# Mutating an antibody Fv against Immunity protein 30

The target is Immunity protein 30 from Dysgonomonas macrotermitis: MTIEELINEYKQMTYVCSLIDYADMETVEQNNQAVNRMYEIIELIRNRKEKDEILEFSKLLDIEENRTDIWVAVQILEMLEVDNDTEEKALRIIKKDAETSTGMKYWLEDYSRKKDL

The starting Fv, numbered sequentially along each chain, is: VH: DVQLQESGPSLVKPSQTLSLTCSVTGDSRREVIWSWIRKFPGNRLEYMGYVYASIYPKYNPSLKSRISITRDTSKNQYYLDLNSVTTEDTATYYCANYLMEYWGQGTLVTVSA VL: DIVLTQSPATLSVTPGNSVSLSCRASQSVKKYFHWYQQKSHESPRLLIKAASTLASGIPSRFSGSGSGTDFTLSINSVETEDFGMYFCQQITNESITFGGGTKLEIK

Modelled complex:
Amino acid sequence: MTIEELINEYKQMTYVCSLIDYADMETVEQNNQAVNRMYEIIELIRNRKEKDEILEFSKLLDIEENRTDIWVAVQILEMLEVDNDTEEKALRIIKKDAETSTGMKYWLEDYSRKKDL
Amino acid sequence: DVQLQESGPSLVKPSQTLSLTCSVTGDSRREVIWSWIRKFPGNRLEYMGYVYASIYPKYNPSLKSRISITRDTSKNQYYLDLNSVTTEDTATYYCANYLMEYWGQGTLVTVSA
Amino acid sequence: DIVLTQSPATLSVTPGNSVSLSCRASQSVKKYFHWYQQKSHESPRLLIKAASTLASGIPSRFSGSGSGTDFTLSINSVETEDFGMYFCQQITNESITFGGGTKLEIK
Repeated sequence: MTIEELINEYKQMTYVCSLIDYADMETVEQNNQAVNRMYEIIELIRNRKEKDEILEFSKLLDIEENRTDIWVAVQILEMLEVDNDTEEKALRIIKKDAETSTGMKYWLEDYSRKKDL
Repeated sequence: DVQLQESGPSLVKPSQTLSLTCSVTGDSRREVIWSWIRKFPGNRLEYMGYVYASIYPKYNPSLKSRISITRDTSKNQYYLDLNSVTTEDTATYYCANYLMEYWGQGTLVTVSA
Repeated sequence: DIVLTQSPATLSVTPGNSVSLSCRASQSVKKYFHWYQQKSHESPRLLIKAASTLASGIPSRFSGSGSGTDFTLSINSVETEDFGMYFCQQITNESITFGGGTKLEIK
């Protein structure tokens, strides 16, 4: 698949995740499948080791629809090697979300601890 | 199939933090929302909260100031931290997937001076 | 908060007989309602999901019915392995709560 096709599929998966109804088991199962596919897409990009593809994928940091920017920010910092500008942009998105998200606050603390090691 | 196993101390002193680990083996990549549940003496079950993909926890409001649920993707482990415990936190602690199709065996934690 | 009230608290039955366990929600939970079994020294096991759907591997003698606020778990021809605790559960976007349990014991 081309990087464009992977990016389009990733955005479709964040849309599927946005439809979750935590009371409805069927939507939870659909969400699980979508999140797993997002991780698979990141792993494919990681294994191809193309810096231009990583930069192209990282443009999703600009897409706020369906919390795509937040998903991308976390996953690229967990799974990809990105340049300093991309890392700083991802961290700004996470820090903003952490103002209202306890989970993101803990994620950021853990990330900072691992980076110092 | 997915297997879950709780681990951590069986005895914690009042005012300390209770910390437990859920280790997940098998085909766990299909599950992205993980829960902690506890069972008090007298058979009362309480849903404690979940973590969603490492980043979106949701907690029982009665615990929200004391509880943290986190994930380490590299170790395939989920953690429970419960701060400032009292004897009322004595319970058997279970980890489970969100749909509660898979449960750990449970670990009894006693809070006692 | 949605309160789940299970009745009876204890139900004594001779193996081979059939029983029904009741759970009432303080407000409608539609079909987002589940039943669990927990035998002594075991973890809870999902029996019924979405009010009436049998979970994987659960014998057909178990069945669930109801919607909204009133739910029933039925066990046709109770077997000795069925004794233990039964819990109802509701899931909404606002909360997840369990009932207080019904103990099924040998008569």

All structures and binding effects described here are computed predictions, not measurements.

## CDR-H1 and CDR-H2

The first mutation is heavy-chain Y52N, in CDR-H2, where the tyrosine hydrogen-bonds to the target's N31 and packs against N31 and W71. Following Y52N, the binder is predicted to bind more tightly. Asparagine gives up the packing but hydrogen-bonds to both target Y22 and N31, so a compact amide seems to suit this polar spot. This mutant becomes the working design.

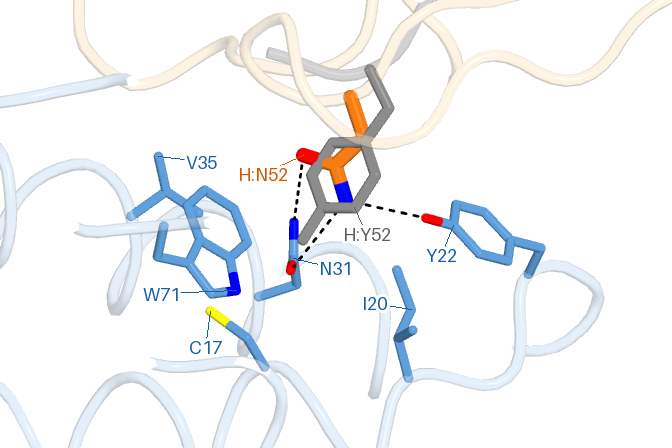
Heavy-chain Y52N near target Y22, N31 and W71, with the old side chain gray, the new one orange and target residues blue. Dashes in these pictures mark polar contacts in a single prediction; only those that persist from model to model count as bonds in the text.

Heavy-chain R30Q+Y59L changes both loops. R30 hydrogen-bonds through its backbone to the target's N36, while Y59 grazes T102 and G103. In the model, this mutant engages the target far less strongly than the working design and is dropped. The backbone bond moves to target N32, L59 finds no lasting contact, and heavy-chain I33 leaves target Y22, though light-chain I91 gains packing on A23. Either mutation could be responsible.

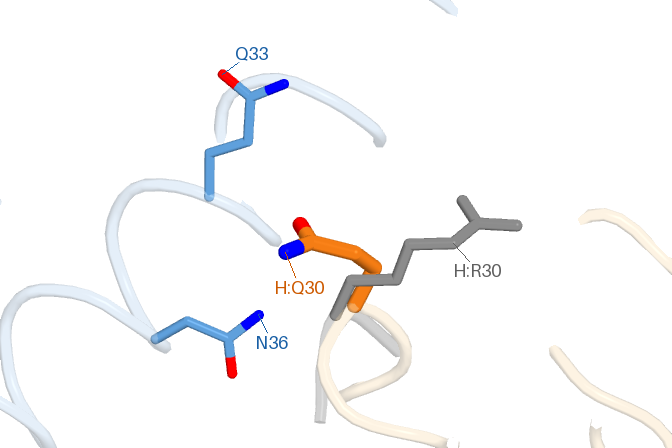
Heavy-chain R30Q with target Q33 and N36.

In heavy-chain I33P+S54N, the isoleucine being replaced rests on the target's Y22 and the serine hydrogen-bonds to E78. Introduced into the working design, the pair produces a large predicted loss in binding and is discarded. The model cannot place this binder reliably. Proline may distort CDR-H1, but its effect cannot be separated from that of S54N.

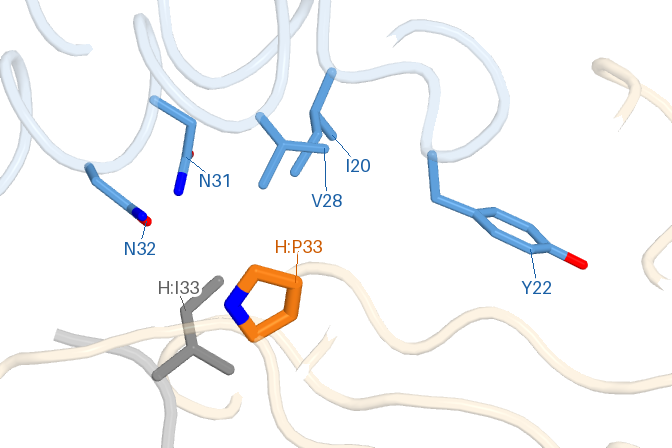
Heavy-chain I33P with target Y22, V28, N31 and N32.

Heavy-chain I33F alone swaps that same Y22 contact for an aromatic side chain. Versus the working design, this mutant is expected to be much the weaker binder, so I33 stays. Phenylalanine packs on target I20 and Y22, and CDR-H2 picks up contacts with G103, W107 and D97. However, heavy-chain R30 loses its bond to N36, N52 its bond to Y22, and I55 its packing on W71. The ring probably displaces its neighbors.

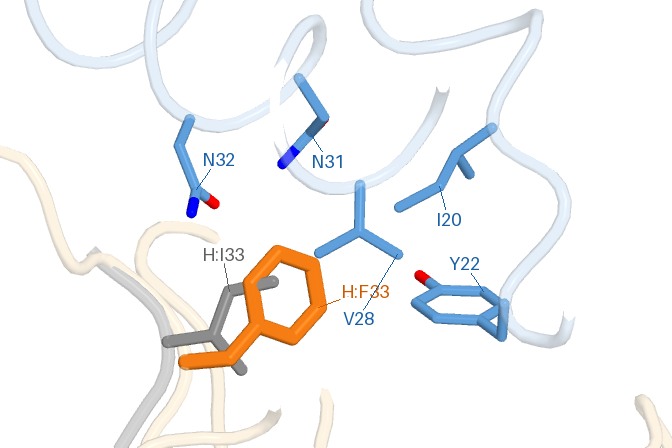
Heavy-chain I33F with target I20, Y22 and N31.

## CDR-H3

Heavy-chain Y98K replaces a tyrosine that packs on the target's Y22 and V28 and hydrogen-bonds to the Y22 backbone. With Y98K, the prediction is that the binder may well bind less avidly, and it is not kept. Lysine preserves both interactions with Y22 but loses V28, while light-chain I91 gains packing on target A23. A flexible chain probably covers this hydrophobic patch less well than a ring.

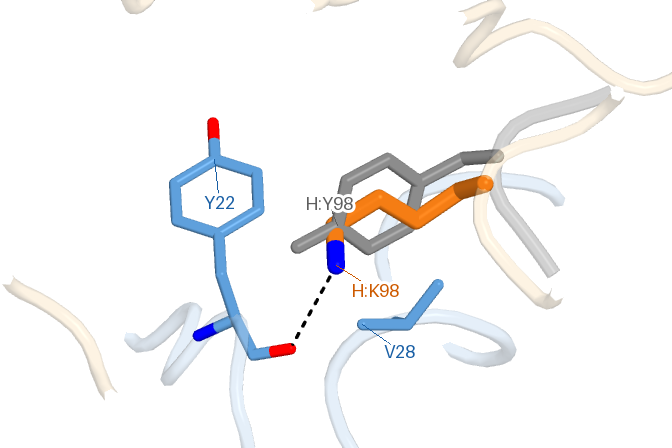
Heavy-chain Y98K with target Y22 and V28.

## CDR-H1 and CDR-H2 around target N31 and N32

Heavy-chain N52K lengthens the side chain that hydrogen-bonds to the target's Y22 and N31. Following N52K, the binder is expected to hold the target less tightly, so asparagine remains. Lysine keeps both bonds and adds packing on W71, so the contacts alone do not explain the decline. Confining a long, charged side chain may cost more than it returns.

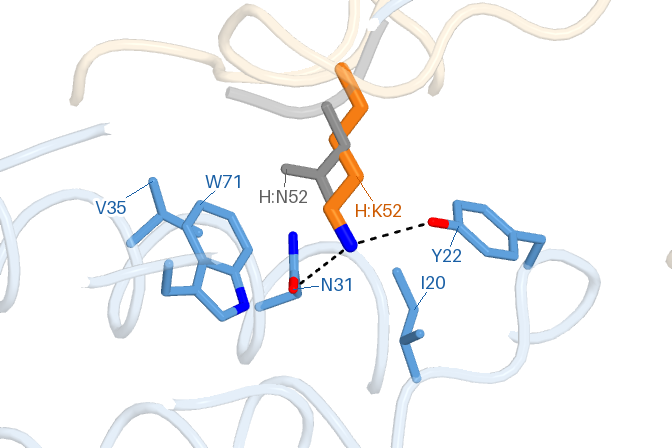
Heavy-chain N52K with target Y22, N31 and W71.

Heavy-chain R29V+N52L puts hydrophobic residues in place of R29, whose backbone bonds to the target's N36, and N52, the partner of Y22 and N31. The mutant is computed to engage the target far less strongly and is set aside. No trustworthy bound arrangement emerges. Leucine cannot make the amide's hydrogen bonds, a plausible cause, though R29V may contribute too.

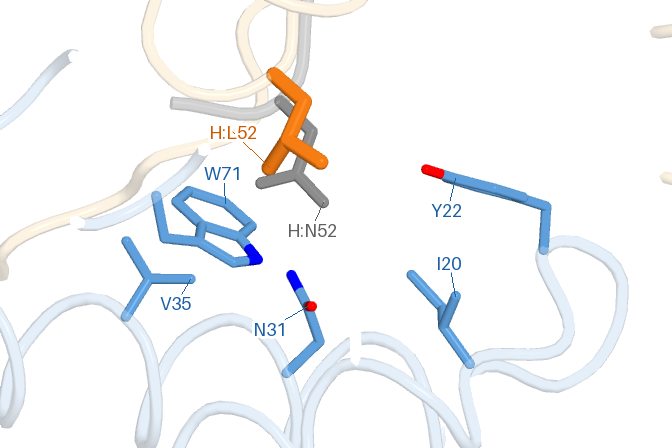
Heavy-chain N52L with target Y22, N31 and W71.

Heavy-chain E31S shortens a CDR-H1 glutamate that only brushes the target's N32 and N36. Introduced into the working design, it produces a modelled loss in binding, and E31 is retained. Serine has no persistent target contact, and light-chain I91 gains packing on A23. These small changes leave the loss unexplained.

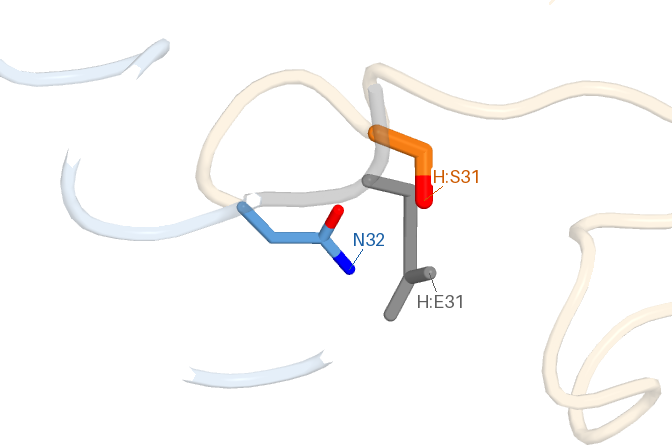
Heavy-chain E31S with target N32.

## CDR-H2 at target G103

Heavy-chain P57T replaces a proline lying against the target's G103, in a helix. Versus the working design, the mutant is predicted to be the stronger binder, and it takes over. Threonine still packs on G103, while heavy-chain I33 loses its packing on target Y22, so the contacts give no clear reason. Threonine may help by freeing the backbone and offering hydrogen-bond donors that proline lacks.

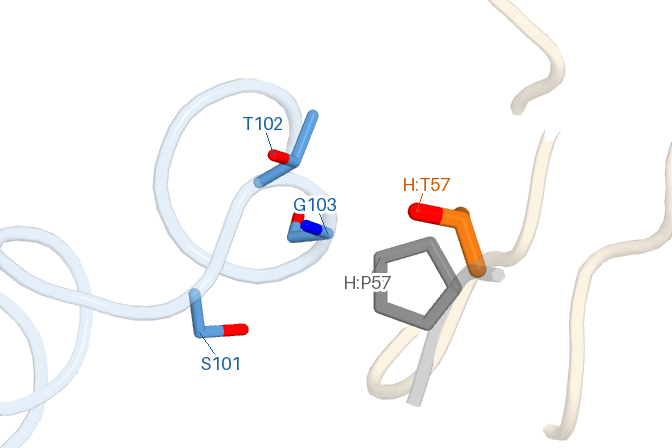
Heavy-chain P57T with target S101, T102 and G103.

## Aromatic residues in CDR-H3 and CDR-H2

Heavy-chain Y98F removes the hydroxyl from the tyrosine that bonds to the target's Y22 backbone and packs on Y22 and V28. With Y98F, the binder is expected to bind about as before, and the working design keeps tyrosine. The hydrogen bond disappears but the packing survives. Elsewhere, heavy-chain T73 gains a bond to target E78 and heavy-chain Y56 leaves W71. Taken with Y98K, this suggests that the ring matters more than the bond.

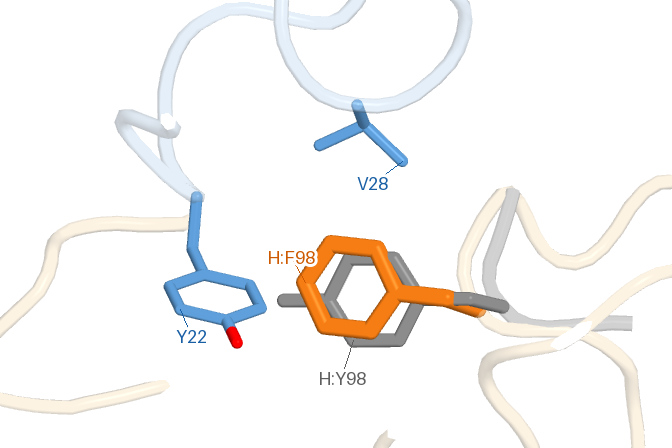
Heavy-chain Y98F with target Y22 and V28.

The next mutant is heavy-chain Y56F + light-chain K30S. Y56 hydrogen-bonds to the target's R67 and packs on R67 and W71, while K30, in CDR-L1, has no regular contact. Following these mutations, the binder is predicted to bind more tightly, and both enter the working design. F56 keeps the packing without the hydrogen bond, and S30 also stays clear of the target. The hydroxyl looks dispensable, but neither mutation can be credited alone.

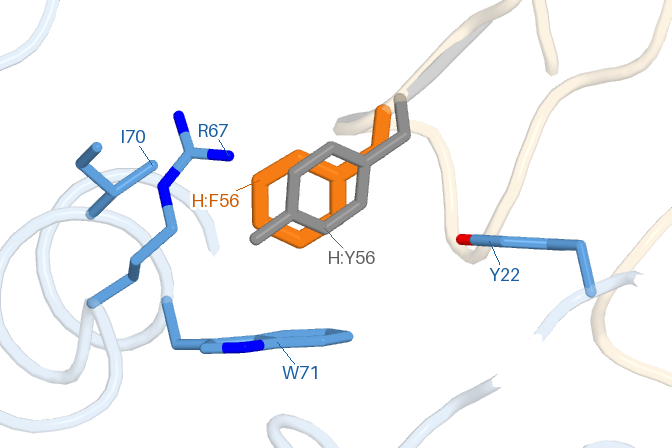
Heavy-chain Y56F with target R67, I70 and W71.

## CDR-H1 and CDR-L1

Heavy-chain V32L + light-chain Y32F alters both chains. The valine packs on the target's N32 and V35 and bonds to N32 through its backbone. The tyrosine packs on target A23 and D24 and hydrogen-bonds to D24. This mutant engages the target far less strongly in the prediction and is dropped. Leucine keeps the backbone bond but shifts its packing to V35 and Y39, while phenylalanine keeps its packing and loses the D24 bond. Crowding by leucine is possible, though the two effects are not separated.

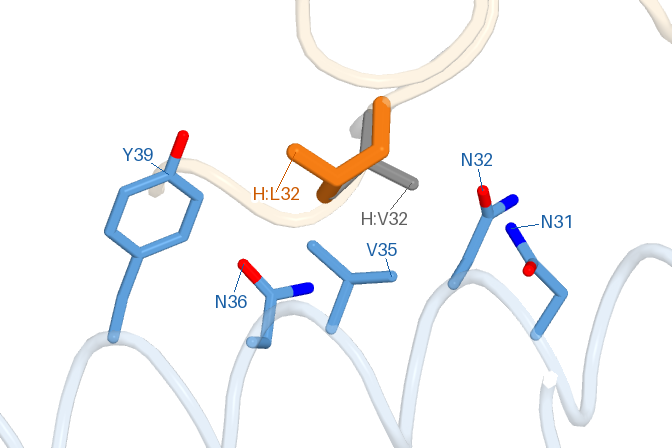
Heavy-chain V32L with target N32, V35 and Y39.

Heavy-chain I33H puts a polar ring where isoleucine leans on the target's Y22. Introduced into the working design, it produces a large computed loss in binding and is not adopted. Histidine bonds to target Y22 and N32 and packs on Y22, V28 and N31, and heavy-chain E31 gains a bond to N32. Yet heavy-chain S54 loses E78 and T57 loses its packing on G103. As with phenylalanine, a ring here seems to win local contacts while unsettling CDR-H2.

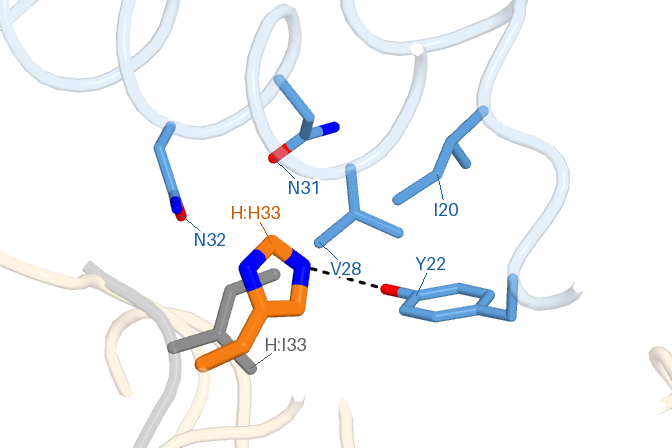
Heavy-chain I33H with target Y22, V28, N31 and N32.

Light-chain Y32K replaces the tyrosine that covers the target's A23 and D24 and bonds to D24. Versus the working design, the mutant is predicted to be about as good a binder, and Y32 stays. Lysine packs only on A23, with no salt bridge to D24. The D24 bond therefore seems expendable, which points suspicion toward heavy-chain V32L in the earlier pair without proving it.

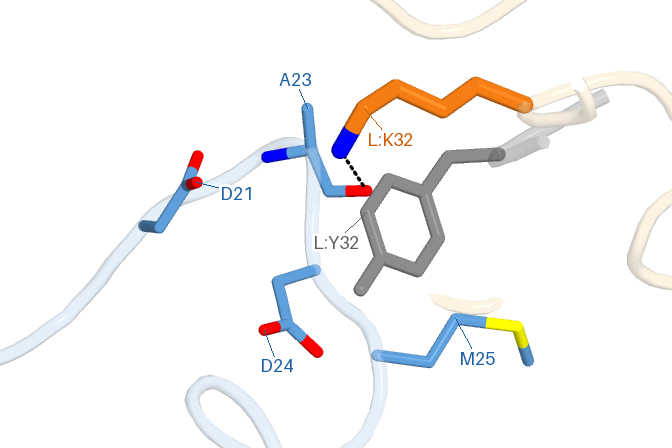
Light-chain Y32K with target A23 and D24.

## CDR-H2 and CDR-L1

Heavy-chain I55L + light-chain Y32I changes the isoleucine packed on the target's W71, V74 and M104, along with the tyrosine at A23 and D24. With this pair, the modelled binder may well bind much as before, and neither is carried forward. L55 trades W71 for G103 and W107 and adds a backbone bond to S101, while light-chain I32 loses the D24 bond but reaches M25. Nearby heavy-chain residues rearrange: S54 moves from target E78 to W71, Y59 and T70 gain hydrogen bonds, and F56 and T57 lose packing. Gains and losses may cancel.

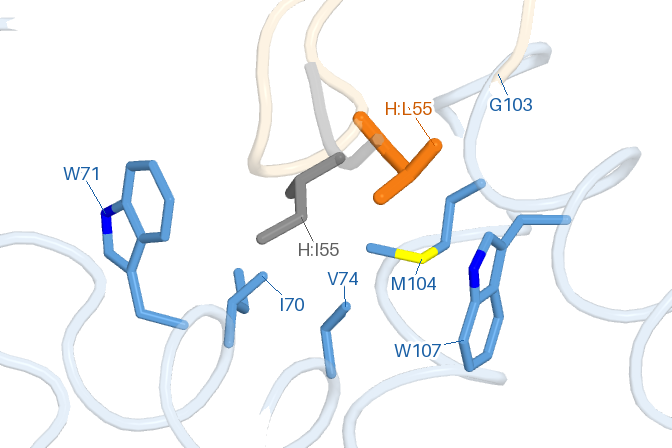
Heavy-chain I55L with target W71, V74, M104 and W107.

Heavy-chain N52A trims away the amide, which in the current working design hydrogen-bonds to the target's Y22. Following N52A, the binder is predicted to bind far less tightly, so N52 stays. Alanine hardly reaches Y22, and heavy-chain S54 loses its bond to E78. Smallness alone is apparently not enough: across the residues tried, this site seems to need a side chain that is both compact and polar.

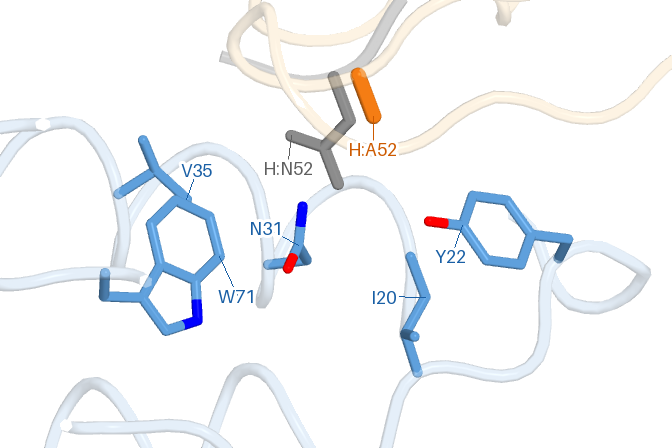
Heavy-chain N52A with target Y22 and N31.

Heavy-chain T57P restores the starting proline where threonine now packs on the target's G103 and hydrogen-bonds to its backbone. In the model, the mutant engages the target less strongly, and threonine is kept. Proline retains the packing but not the bond, and the easing of a like-charge contact between heavy-chain E101 and target E29 does not compensate. This agrees with P57T and suggests that hydrogen bonding is part of threonine's advantage.

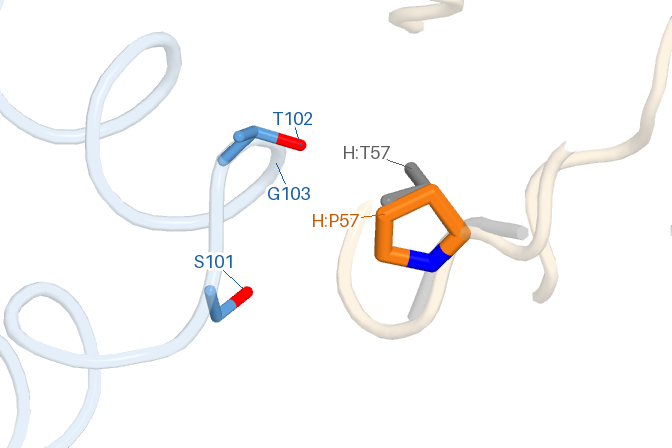
Heavy-chain T57P with target T102 and G103.

## CDR-H3 at target Y22 and V28

Heavy-chain Y98S removes the ring that packs on the target's Y22 and V28, along with the hydroxyl that bonds to the Y22 backbone. Introduced into the working design, it produces a large predicted loss in binding and is discarded. Serine bonds to target N32 and, through its backbone, to Y22, but the packing is gone. Heavy-chain S54 also loses E78, while the E101 repulsion from target E29 eases. Polar contacts apparently cannot replace the ring.

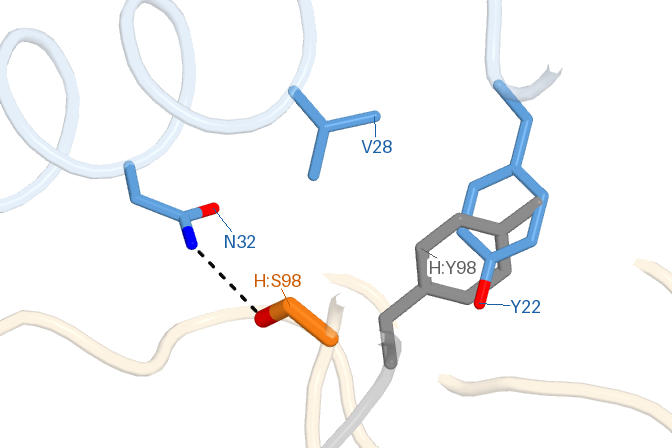
Heavy-chain Y98S with target Y22, V28 and N32.

## The whole interface

The best design carries heavy-chain Y52N+Y56F+P57T and light-chain K30S. It is predicted to bind far better than the starting Fv, with a confidently modelled interface.

Its sequence is: VH: DVQLQESGPSLVKPSQTLSLTCSVTGDSRREVIWSWIRKFPGNRLEYMGYVNASIFTKYNPSLKSRISITRDTSKNQYYLDLNSVTTEDTATYYCANYLMEYWGQGTLVTVSA VL: DIVLTQSPATLSVTPGNSVSLSCRASQSVSKYFHWYQQKSHESPRLLIKAASTLASGIPSRFSGSGSGTDFTLSINSVETEDFGMYFCQQITNESITFGGGTKLEIK

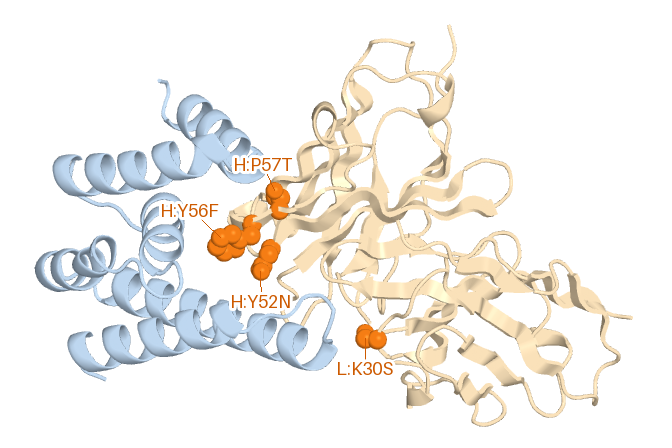
The final complex, with the target pale blue, the binder pale orange and side chains that differ from the start as orange spheres.

The predictions favor a binder that surrounds the target's Y22. That means a compact hydrogen-bonding residue, asparagine, at heavy-chain 52, isoleucine at heavy-chain 33, and an aromatic ring at heavy-chain 98 that also covers target V28. Tyrosine and phenylalanine serve about equally at 98.

Along the target's W71, V74 and M104, the models favor hydrophobic packing from CDR-H2: a branched aliphatic residue at heavy-chain 55 and a ring at 56, which needs no hydroxyl. Threonine at heavy-chain 57 suits the G103 backbone. Light-chain 32 appears more forgiving, accepting lysine and, in a paired mutant, isoleucine.

The predictions argue against rings at heavy-chain 33, long or nonpolar side chains at 52, proline at 57, and lysine or serine at 98. CDR-H1, which lies along target N32, V35 and N36, is best left alone, since every mutant touching it loses predicted binding, even when it makes new contacts.